The surface this binder covers runs across several helices of a kinesin light chain from the fungal group Leotiomyceta, and it mixes aliphatic and aromatic side chains with polar and charged ones. The binder is a 64-residue miniprotein that meets it with an N-terminal loop and two helices.

Target sequence: MANLASTYWNQGRWDEAETLQVQVMKISKTKLGEDHPSMLTILANLASTYWNQGRWDEAERLEVQVMETRKTRLGVDHPSTLTSMHNLAYTVKSLGRRCEALDLMTCCASLRERVLGSQHPDTKSSKEATELWQQDD

Starting binder sequence: DSSFEFFLSEYVKAYMDVYISVRESDDDDDEDLEEAKDLAREAGELYKDELTDEEKDELDELLQ

The predicted pose of the binder on its target:
């Protein structure tokens, strides 16, 4: 079954999501700190909202912050770190920086293959992106 | 289909985790605790079509 729930989101729903995410982010930052796992999840969700709104420079800023913190706390090859790397590659691609995006996604796909195996859906997703982006001239 | 990876139901879980974490903090401001609870409730309403019945029940039980 196709994931029809995500296709109902429009600009207005993303604006509502942003409002709530900013409010909870303020509490999380003050009470829990920027490195707390819940804070990192909120920042990643806000980056996803910015990405869907076409605000890719704002998404990149948050995605770099989350990815670097996850690298330090969890390690470069942790699945959560690799999700951050995958999404950062998509954001960088959207900003028109194709070569940088391809480097990131290639690294992500290689790490996902080593950690999750070649048949894992996440590995296949990152590999597919590298193949498509290499052909996109 | 490769794409940006996100899962809308995980947004609600993040709000729940923040509320739980604030509630378990020893240095709580009651105003911030109530606000975090209210935000988890609001997120549950905004994303309700993305939640399974089990996820809705978990949220309802948390917010009692």
């Amino acid at each position: 079954m196709a994931n029809l729930a995500s296709t109902y989101w429009n600009q207005g729903r993303w604006d509502e999501a942003e409002t709530l995410q900013v409010q909870v982010m303020k509490i999380s930052k003050t009470k829990l700190g920027e490195d707390h796992p819940s804070m990192l999840t909120i920042l990643a969700n806000l980056a996803s909202t910015y990405w869907n709104q076409g605000r890719w420079d704002e998404a990149e800023r948050l995605e770099v912050q989350v990815m670097e913190t996850r690298k330090t706390r969890l390690g470069v090859d942790h699945p959560s770190t690799l999700t951050s790397m995958h999404n950062l590659a998509y954001t960088v691609k959207s900003l028109g920086r194709r070569c940088e995006a391809l480097d990131l996604m290639t690294c992500c796909a290689s790490l996902r293959e080593r950690v999750l195996g070649s048949q894992h859906p996440d590995t296949k997703s990152s590999k597919e992106a590298t193949e498509l982006w290499q052909q996109d001239d | 289909d490769s794409s940006f990876e996100f899962f809308l139901s995980e947004y609600v879980k993040a709000y729940m985790d923040v509320y739980i974490s604030v509630r378990e903090s020893d240095d709580d401001d009651d105003e911030d605790l109530e606000e975090a609870k209210d935000l988890a409730r609001e997120a549950g309403e905004l994303y309700k079509d993305e939640l399974t019945d089990e996820e809705k029940d978990e949220l309802d039980e948390l917010l009692q």

All structures and binding outcomes here are computed predictions, and none has been measured experimentally. Each round makes one or more replacements in the working design, the best binder so far, and is judged against it.

## Round 1: E35L

E35L, in the binder's second helix, is expected to hurt binding. Glu35 rests against the target's Ile27, and leucine does the same. Farther away, binder Ser2 loses touch with target Glu128, and binder Tyr15 gives up a backbone hydrogen bond while reaching target Ile42. Leucine seems a natural partner for isoleucine, so the local contact does not explain the setback.

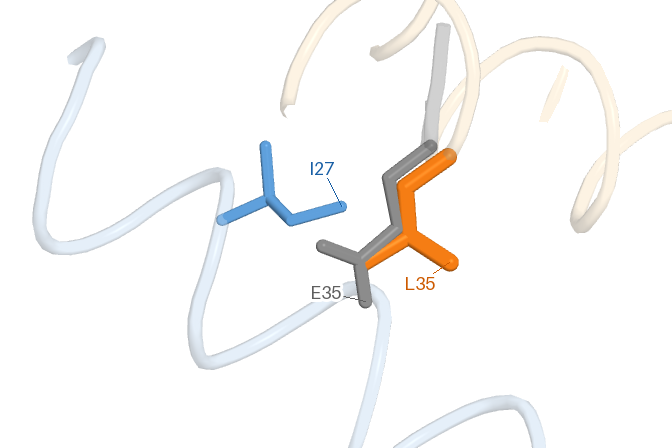
E35L beside target Ile27, with the old side chain gray, the new one orange and target residues blue, as in all the close-ups. These views use one predicted model apiece and draw its polar contacts as dashes; the text counts only contacts that most of the models share.

## Round 2: A36V, L46Y, E50P

Together, A36V, L46Y and E50P in the second helix are expected to hurt badly, and no reliable binding pose emerges. Ala36 and Glu50 have little contact to lose, but Leu46 lies against target Trp9, Glu16, Ala17 and Leu20. Tyrosine may crowd that site, or proline may disturb the helix; the round cannot separate these causes.

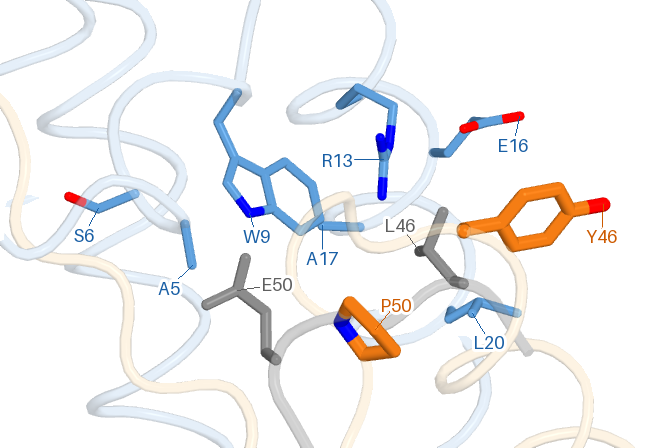
L46Y and E50P laid onto the earlier pose, near target Trp9, Arg13, Glu16, Ala17 and Leu20.

## Round 3: E5Q

Replacing a charge in the N-terminal loop, E5Q is expected to hurt. Glu5 forms a salt bridge with target Arg112 and hydrogen bonds with His86 and Asn87, though it also sits near the like-charged Asp122. Gln5 keeps no stable contact, and binder Ser2 loses its hydrogen bonds to target Tyr90 and Ser125. In this version of the loop, the charge appears to act as an anchor.

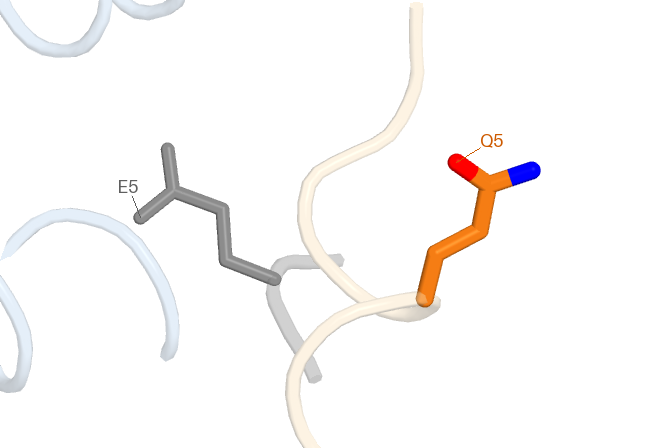
E5Q with the old binder laid onto the new pose, where no target residue is close enough to be drawn.

## Round 4: S2D, F6Q, Y15F

S2D and F6Q in the N-terminal loop, with Y15F in the first helix, are expected to help. The loop gives up contacts: Ser2's with target Tyr90, Ser125 and Glu128, and Phe6's with target Trp14. Phe15 lacks tyrosine's hydrogen bonds but still lies on target Leu20, Gln21 and Val24. A plain ring may suit that largely nonpolar patch, although no replacement can be credited alone. All three enter the working design.

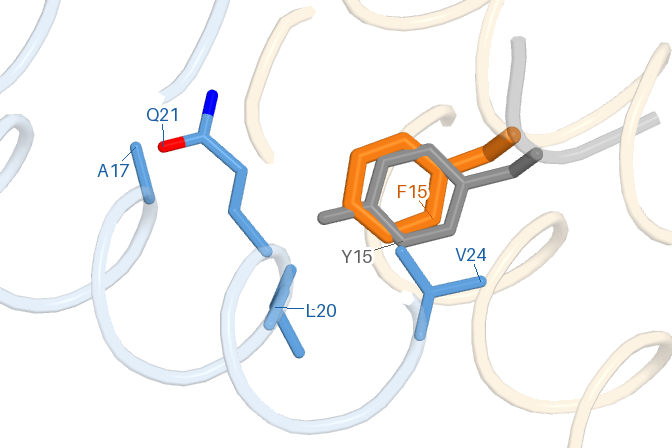
Y15F with target Ala17, Leu20, Gln21 and Val24.

## Round 5: F4L, L39P, L46R

The combination of F4L in the N-terminal loop with L39P and L46R in the second helix is expected to hurt severely. No dependable pose remains. Phe4 has no lasting contact at this stage, whereas Leu39 covers target Gln23 and Val24, and Leu46 meets target Arg13, Glu16 and Ala17. Proline may break the helix, and arginine would bring a positive charge close to the target's Arg13.

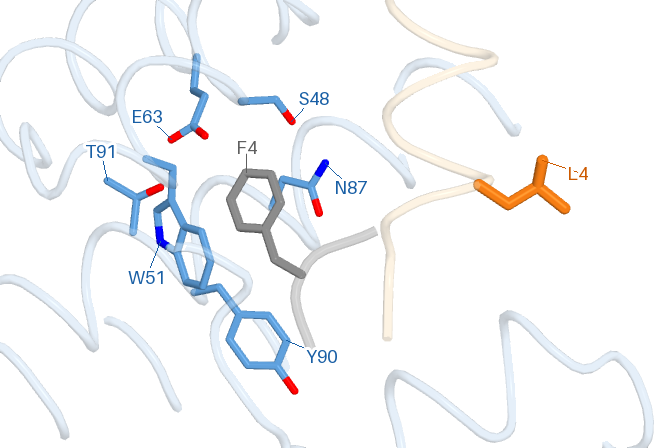
F4L laid onto the earlier pose, near target Ser48, Trp51, Asn87 and Tyr90.

## Round 6: D2H, F15W, Y47N

With D2H in the N-terminal loop, F15W in the first helix and Y47N in the second, the changes are expected to hurt greatly, leaving the binder's placement uncertain. Asp2 has no steady partner. Tryptophan may be too large for Phe15's place on target Leu20, Gln21 and Val24, while asparagine removes the ring that Tyr47 sets against target Arg13 and Ala17.

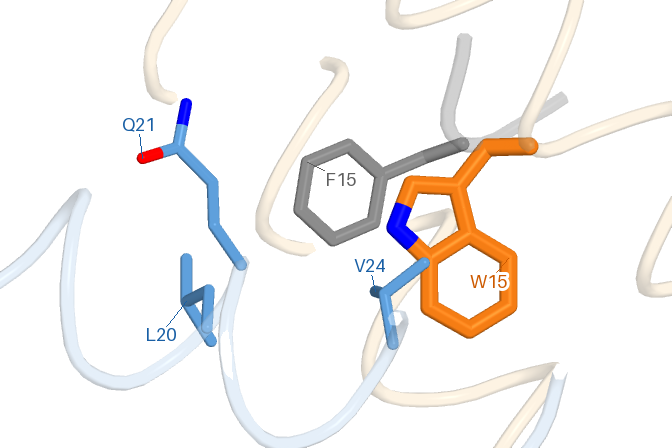
F15W with target Leu20, Gln21 and Val24.

## Round 7: F4W, Y11K, L39F

F4W in the N-terminal loop, Y11K in the first helix and L39F in the second are expected to hurt as a set. Trp4, like Phe4, finds no stable partner. Lys11 only grazes target Trp14 and Asn45, where tyrosine packs. Phe39 extends leucine's contacts to target Ile27, but binder Glu35 loses that same residue, and binder Tyr47 also disengages. The bulkier ring may be displacing a neighbor, and lysine seems a poor substitute for a packed ring.

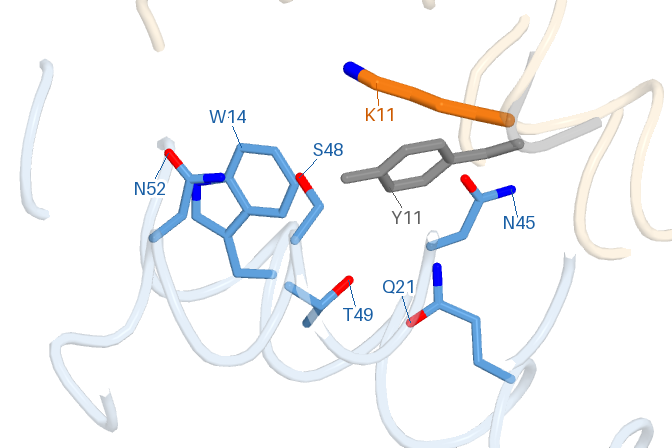
Y11K with target Trp14, Gln21, Asn45 and Ser48.

## Round 8: D2R, F4H, V18L

Changing the N-terminal loop by D2R and F4H, and the first helix by V18L, is expected to hurt a great deal. The variant has no trustworthy pose. Of the old residues, only Val18 is firmly engaged, among target Val24, Ser28 and Ile42. The longer leucine may not fit there, though the loop's charge reversal could also contribute.

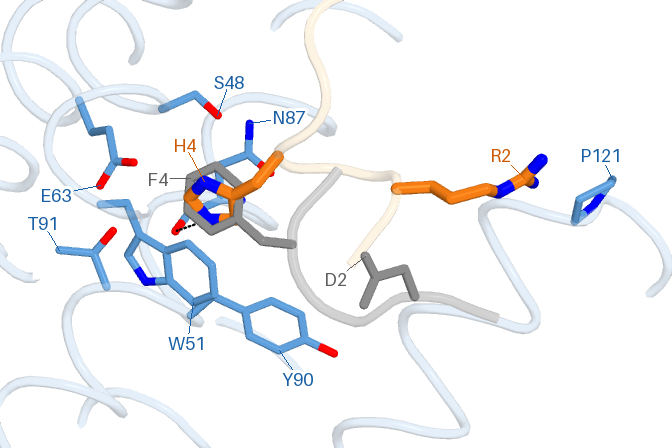
F4H and D2R near target Trp51, Glu63, Asn87 and Tyr90.

## Round 9: F4M

F4M, in the N-terminal loop, is expected to make little difference. The flexible methionine settles on target Trp51, Asn87 and Tyr90, where Phe4 currently has no steady hold. Meanwhile binder Tyr47 loses target Arg13 and Ala17, so a gain at one end of the interface may be offset at the other. The working design keeps Phe4.

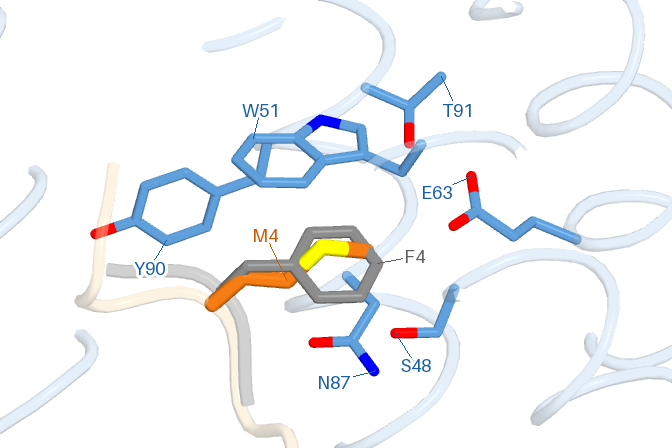
F4M with target Ser48, Trp51, Asn87 and Tyr90.

## Round 10: L39N

On its own, L39N in the second helix is expected to hurt sharply. Leu39 covers target Gln23 and Val24, while asparagine touches only Val24. Binder Tyr11 also loses target Trp14, and binder Tyr47 loses Ala17. The two side chains are similar in shape, so the likely cost is placing a polar amide against a nonpolar surface that offers it no hydrogen bond.

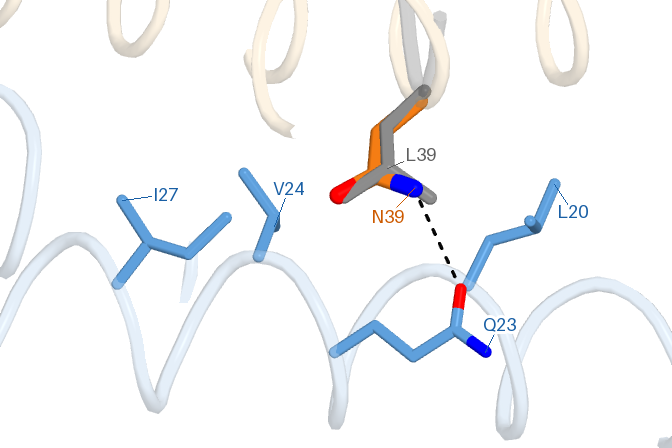
L39N with target Leu20, Gln23, Val24 and Ile27.

## Round 11: Y11L

Y11L, in the first helix, is expected to help. Tyrosine lies against target Trp14 and Asn45; leucine keeps Asn45 and instead reaches Gln21 and Ile42. The loop also gains hydrogen bonds, from binder Glu5 to target Thr83 and from binder Gln6 to target Asn45 and Ser48, although binder Val18 and Tyr47 lose some packing. A compact, branched hydrophobe probably fits this site better and lets the loop settle. Leu11 is carried forward.

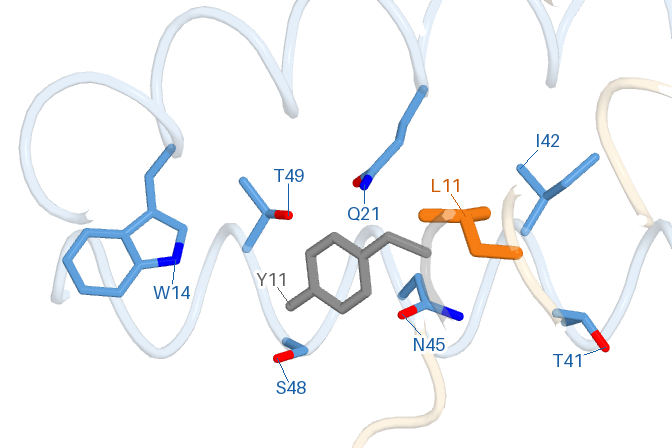
Y11L with target Trp14, Gln21, Ile42, Asn45 and Ser48.

## Round 12: D2L, S21R, D32S

D2L in the N-terminal loop, S21R in the first helix and D32S in the second are expected to leave binding about the same. Leu2 drops aspartate's faint contacts, Arg21 adds target His36 to serine's contact with Leu32, and Ser32 lies against target Lys31, which aspartate only brushes. The pose shifts, bringing binder Phe4 and Phe7 onto target Trp14 as binder Ser3 leaves target His86 and Tyr90. The exchange seems even, and none of it is kept.

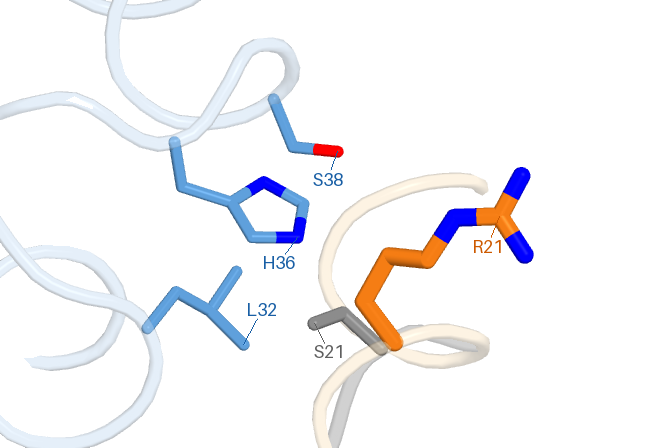
S21R near target Leu32, His36 and Ser38, with the old binder laid onto the new pose.

## Round 13: F4P, E5Q, D32E

F4P and E5Q in the N-terminal loop, joined by D32E in the second helix, are expected to help. Phe4 has been back in contact since round 11, and proline retains its packing on target Trp51, Asn87 and Tyr90 while giving up Ser48 and Glu63. Gln5 hydrogen bonds to both target Arg112 and Asp122, trading a salt bridge for relief from a like charge. Glu32, longer than aspartate, packs on target Ile27 and forms a salt bridge with Lys31.

E5Q alone is expected to hurt in round 3, so its effect may depend on its neighbors, perhaps on proline stiffening the loop. Individual contributions remain unresolved, and all three join the working design.

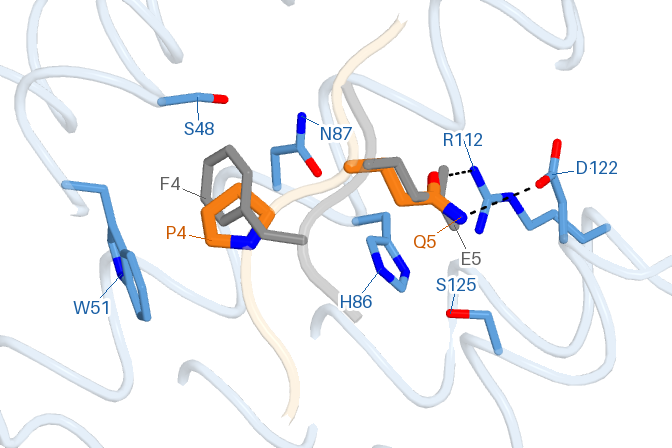
E5Q and F4P with target Trp51, His86, Asn87, Arg112 and Asp122.

## Round 14: S3E, A14V, E32H

The trio of S3E in the N-terminal loop, A14V in the first helix and E32H in the second is expected to hurt heavily. Glu3 keeps serine's contact with target Trp51. Ala14 nestles among target Ser38, Thr41 and Ile42, but valine touches only Thr41, and binder Leu11 and Asp17 lose contacts too, as if the extra bulk props the helix away. His32 also forfeits glutamate's salt bridge with target Lys31, although binder Asp29 picks one up.

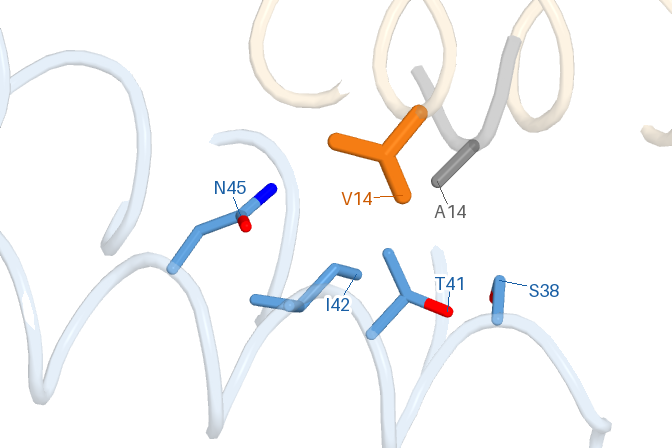
A14V with target Ser38, Thr41, Ile42 and Asn45.

## Round 15: S21M, E32V, E35W

S21M in the first helix, with E32V and E35W in the second, is expected to hurt markedly, and no convincing pose is found. Methionine cannot make Ser21's side-chain hydrogen bond to the backbone of target Lys31. Valine removes Glu32's salt bridge to that lysine, and tryptophan adds bulk where Glu35 meets target Ile27. This edge of the site may need polar partners.

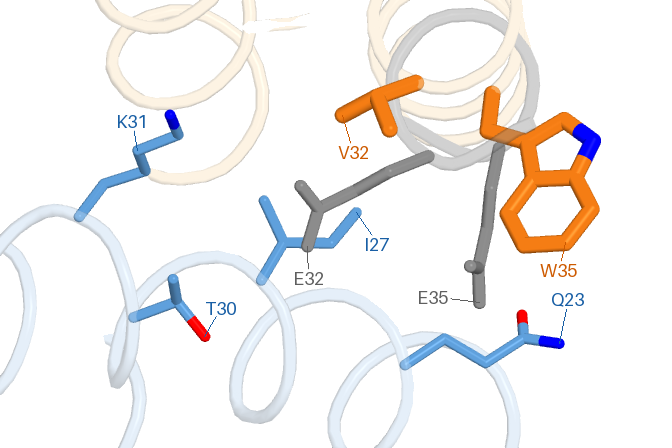
E35W and E32V with target Gln23, Ile27, Thr30 and Lys31.

## Round 16: L11F, F15Y, L46I

Made together, L11F and F15Y in the first helix and L46I in the second are expected to hurt considerably. Phe11 loses leucine's contacts with target Gln21 and Ile42, touching Thr41 and Asn45. Tyr15 gains a hydrogen bond to target Asn45 but leaves Gln21, and Ile46 no longer reaches target Ala17. New polar contacts from the loop apparently cannot make up for the poorer packing. The result agrees with round 11's preference for leucine over a ring, without isolating it.

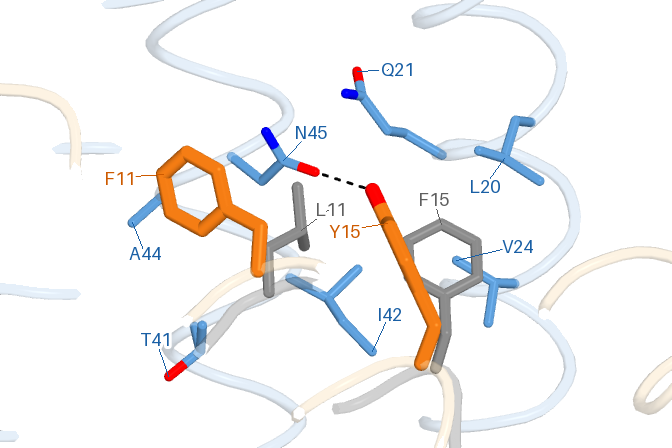
F15Y and L11F with target Leu20, Gln21, Val24, Ile42 and Asn45.

## Round 17: L8V, D27N, E42Q

Little change is expected from L8V in the first helix, D27N in the connecting loop and E42Q in the second helix. Valine loses Leu8's marginal touch on target Asn45, and Gln42 rests on target Leu20 just as glutamate does. Asn27 gives up a salt bridge with target Lys31, while binder Glu50 gains one with target Arg13. These charges seem dispensable or easily compensated, and the working design stays as it is.

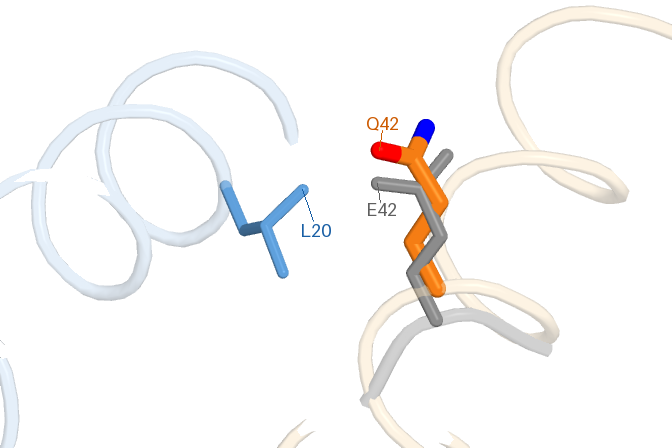
E42Q beside target Leu20.

## Round 18: E10S, D27G, Y47K

E10S in the first helix, D27G in the connecting loop and Y47K in the second helix are expected to hurt severely, with no well-defined pose. Glu10 only skims target Thr41, and round 17 suggests that Asp27's salt bridge can be spared. Glycine may loosen the loop, however, and lysine replaces Tyr47, which hydrogen bonds to target Gln21, with a positive charge near target Arg13.

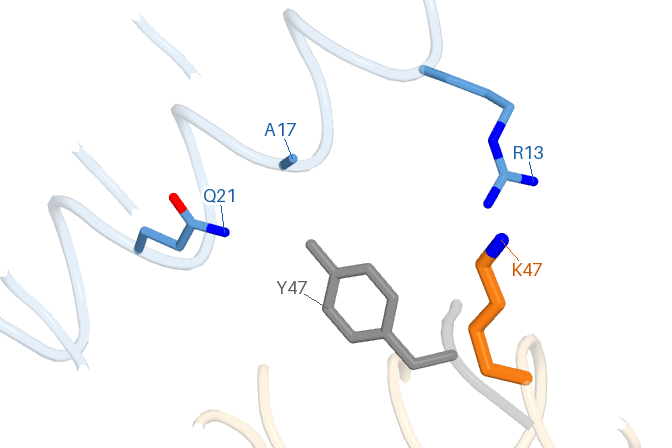
Y47K laid onto the earlier pose, near target Arg13, Ala17 and Gln21.

## Round 19: D27E

D27E, in the connecting loop, is expected to have essentially no effect. Glutamate forms the same salt bridge with target Lys31 as aspartate, and the flexible lysine presumably accommodates either length. Asp27 stays.

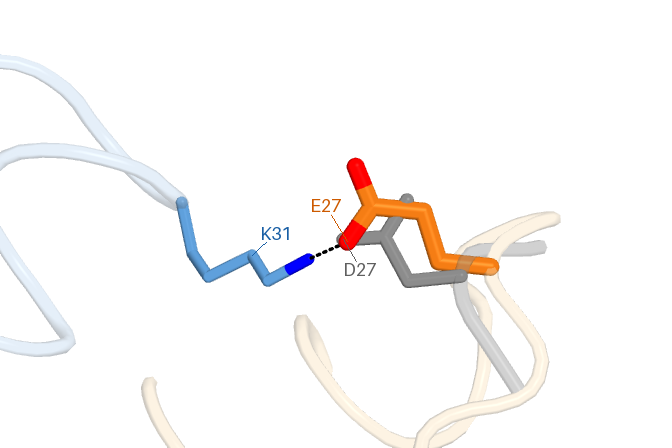
D27E beside target Lys31.

## What the surface asks of a binder

The best design is the one reached in round 13, carrying S2D, F4P, E5Q, F6Q, Y11L, Y15F and D32E. It is predicted to bind far better than the starting design, with a confidently modelled interface.

Final binder sequence: DDSPQQFLSELVKAFMDVYISVRESDDDDDEELEEAKDLAREAGELYKDELTDEEKDELDELLQ

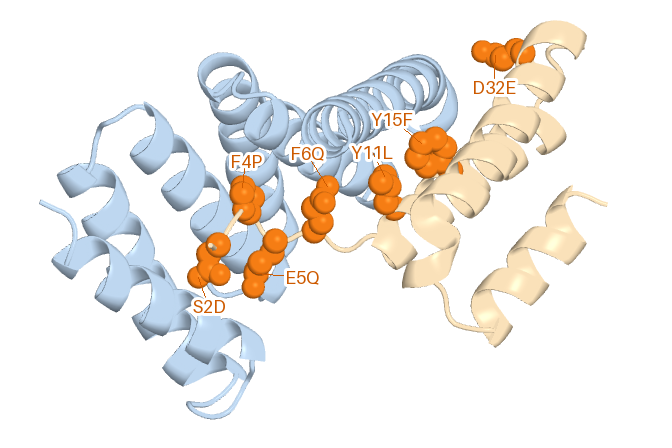
The whole final complex, with the target pale blue, the binder pale orange and the side chains that differ from the start as orange spheres.

The predictions favor a closely fitted nonpolar center over the target's Leu20, Gln21, Val24 and Ile42. The clearest evidence is for binder Leu11, preferred to tyrosine, and Leu39, strongly preferred to asparagine. Grouped replacements also point to a small residue at binder position 14, phenylalanine at 15, valine at 18, leucine at 46 and tyrosine at 47.

At the edges, the favored design uses polar side chains. Binder Ser21, Ser25, Asp27 and Glu32 gather around target Lys31, with position 27 accepting either acid. In the N-terminal loop, Pro4 lies on target Trp51 and Tyr90, while Gln5 links target Arg112 and Asp122, an arrangement supported only in its final sequence context.

The predictions argue against polar residues in the nonpolar center and against leucine in place of binder Glu35. More tentatively, they disfavor extra bulk at binder positions 14, 15 and 18, proline within the second helix, and positive charges near target Arg13. Throughout, a side chain that fits its site is favored over one that is merely larger or more hydrophobic.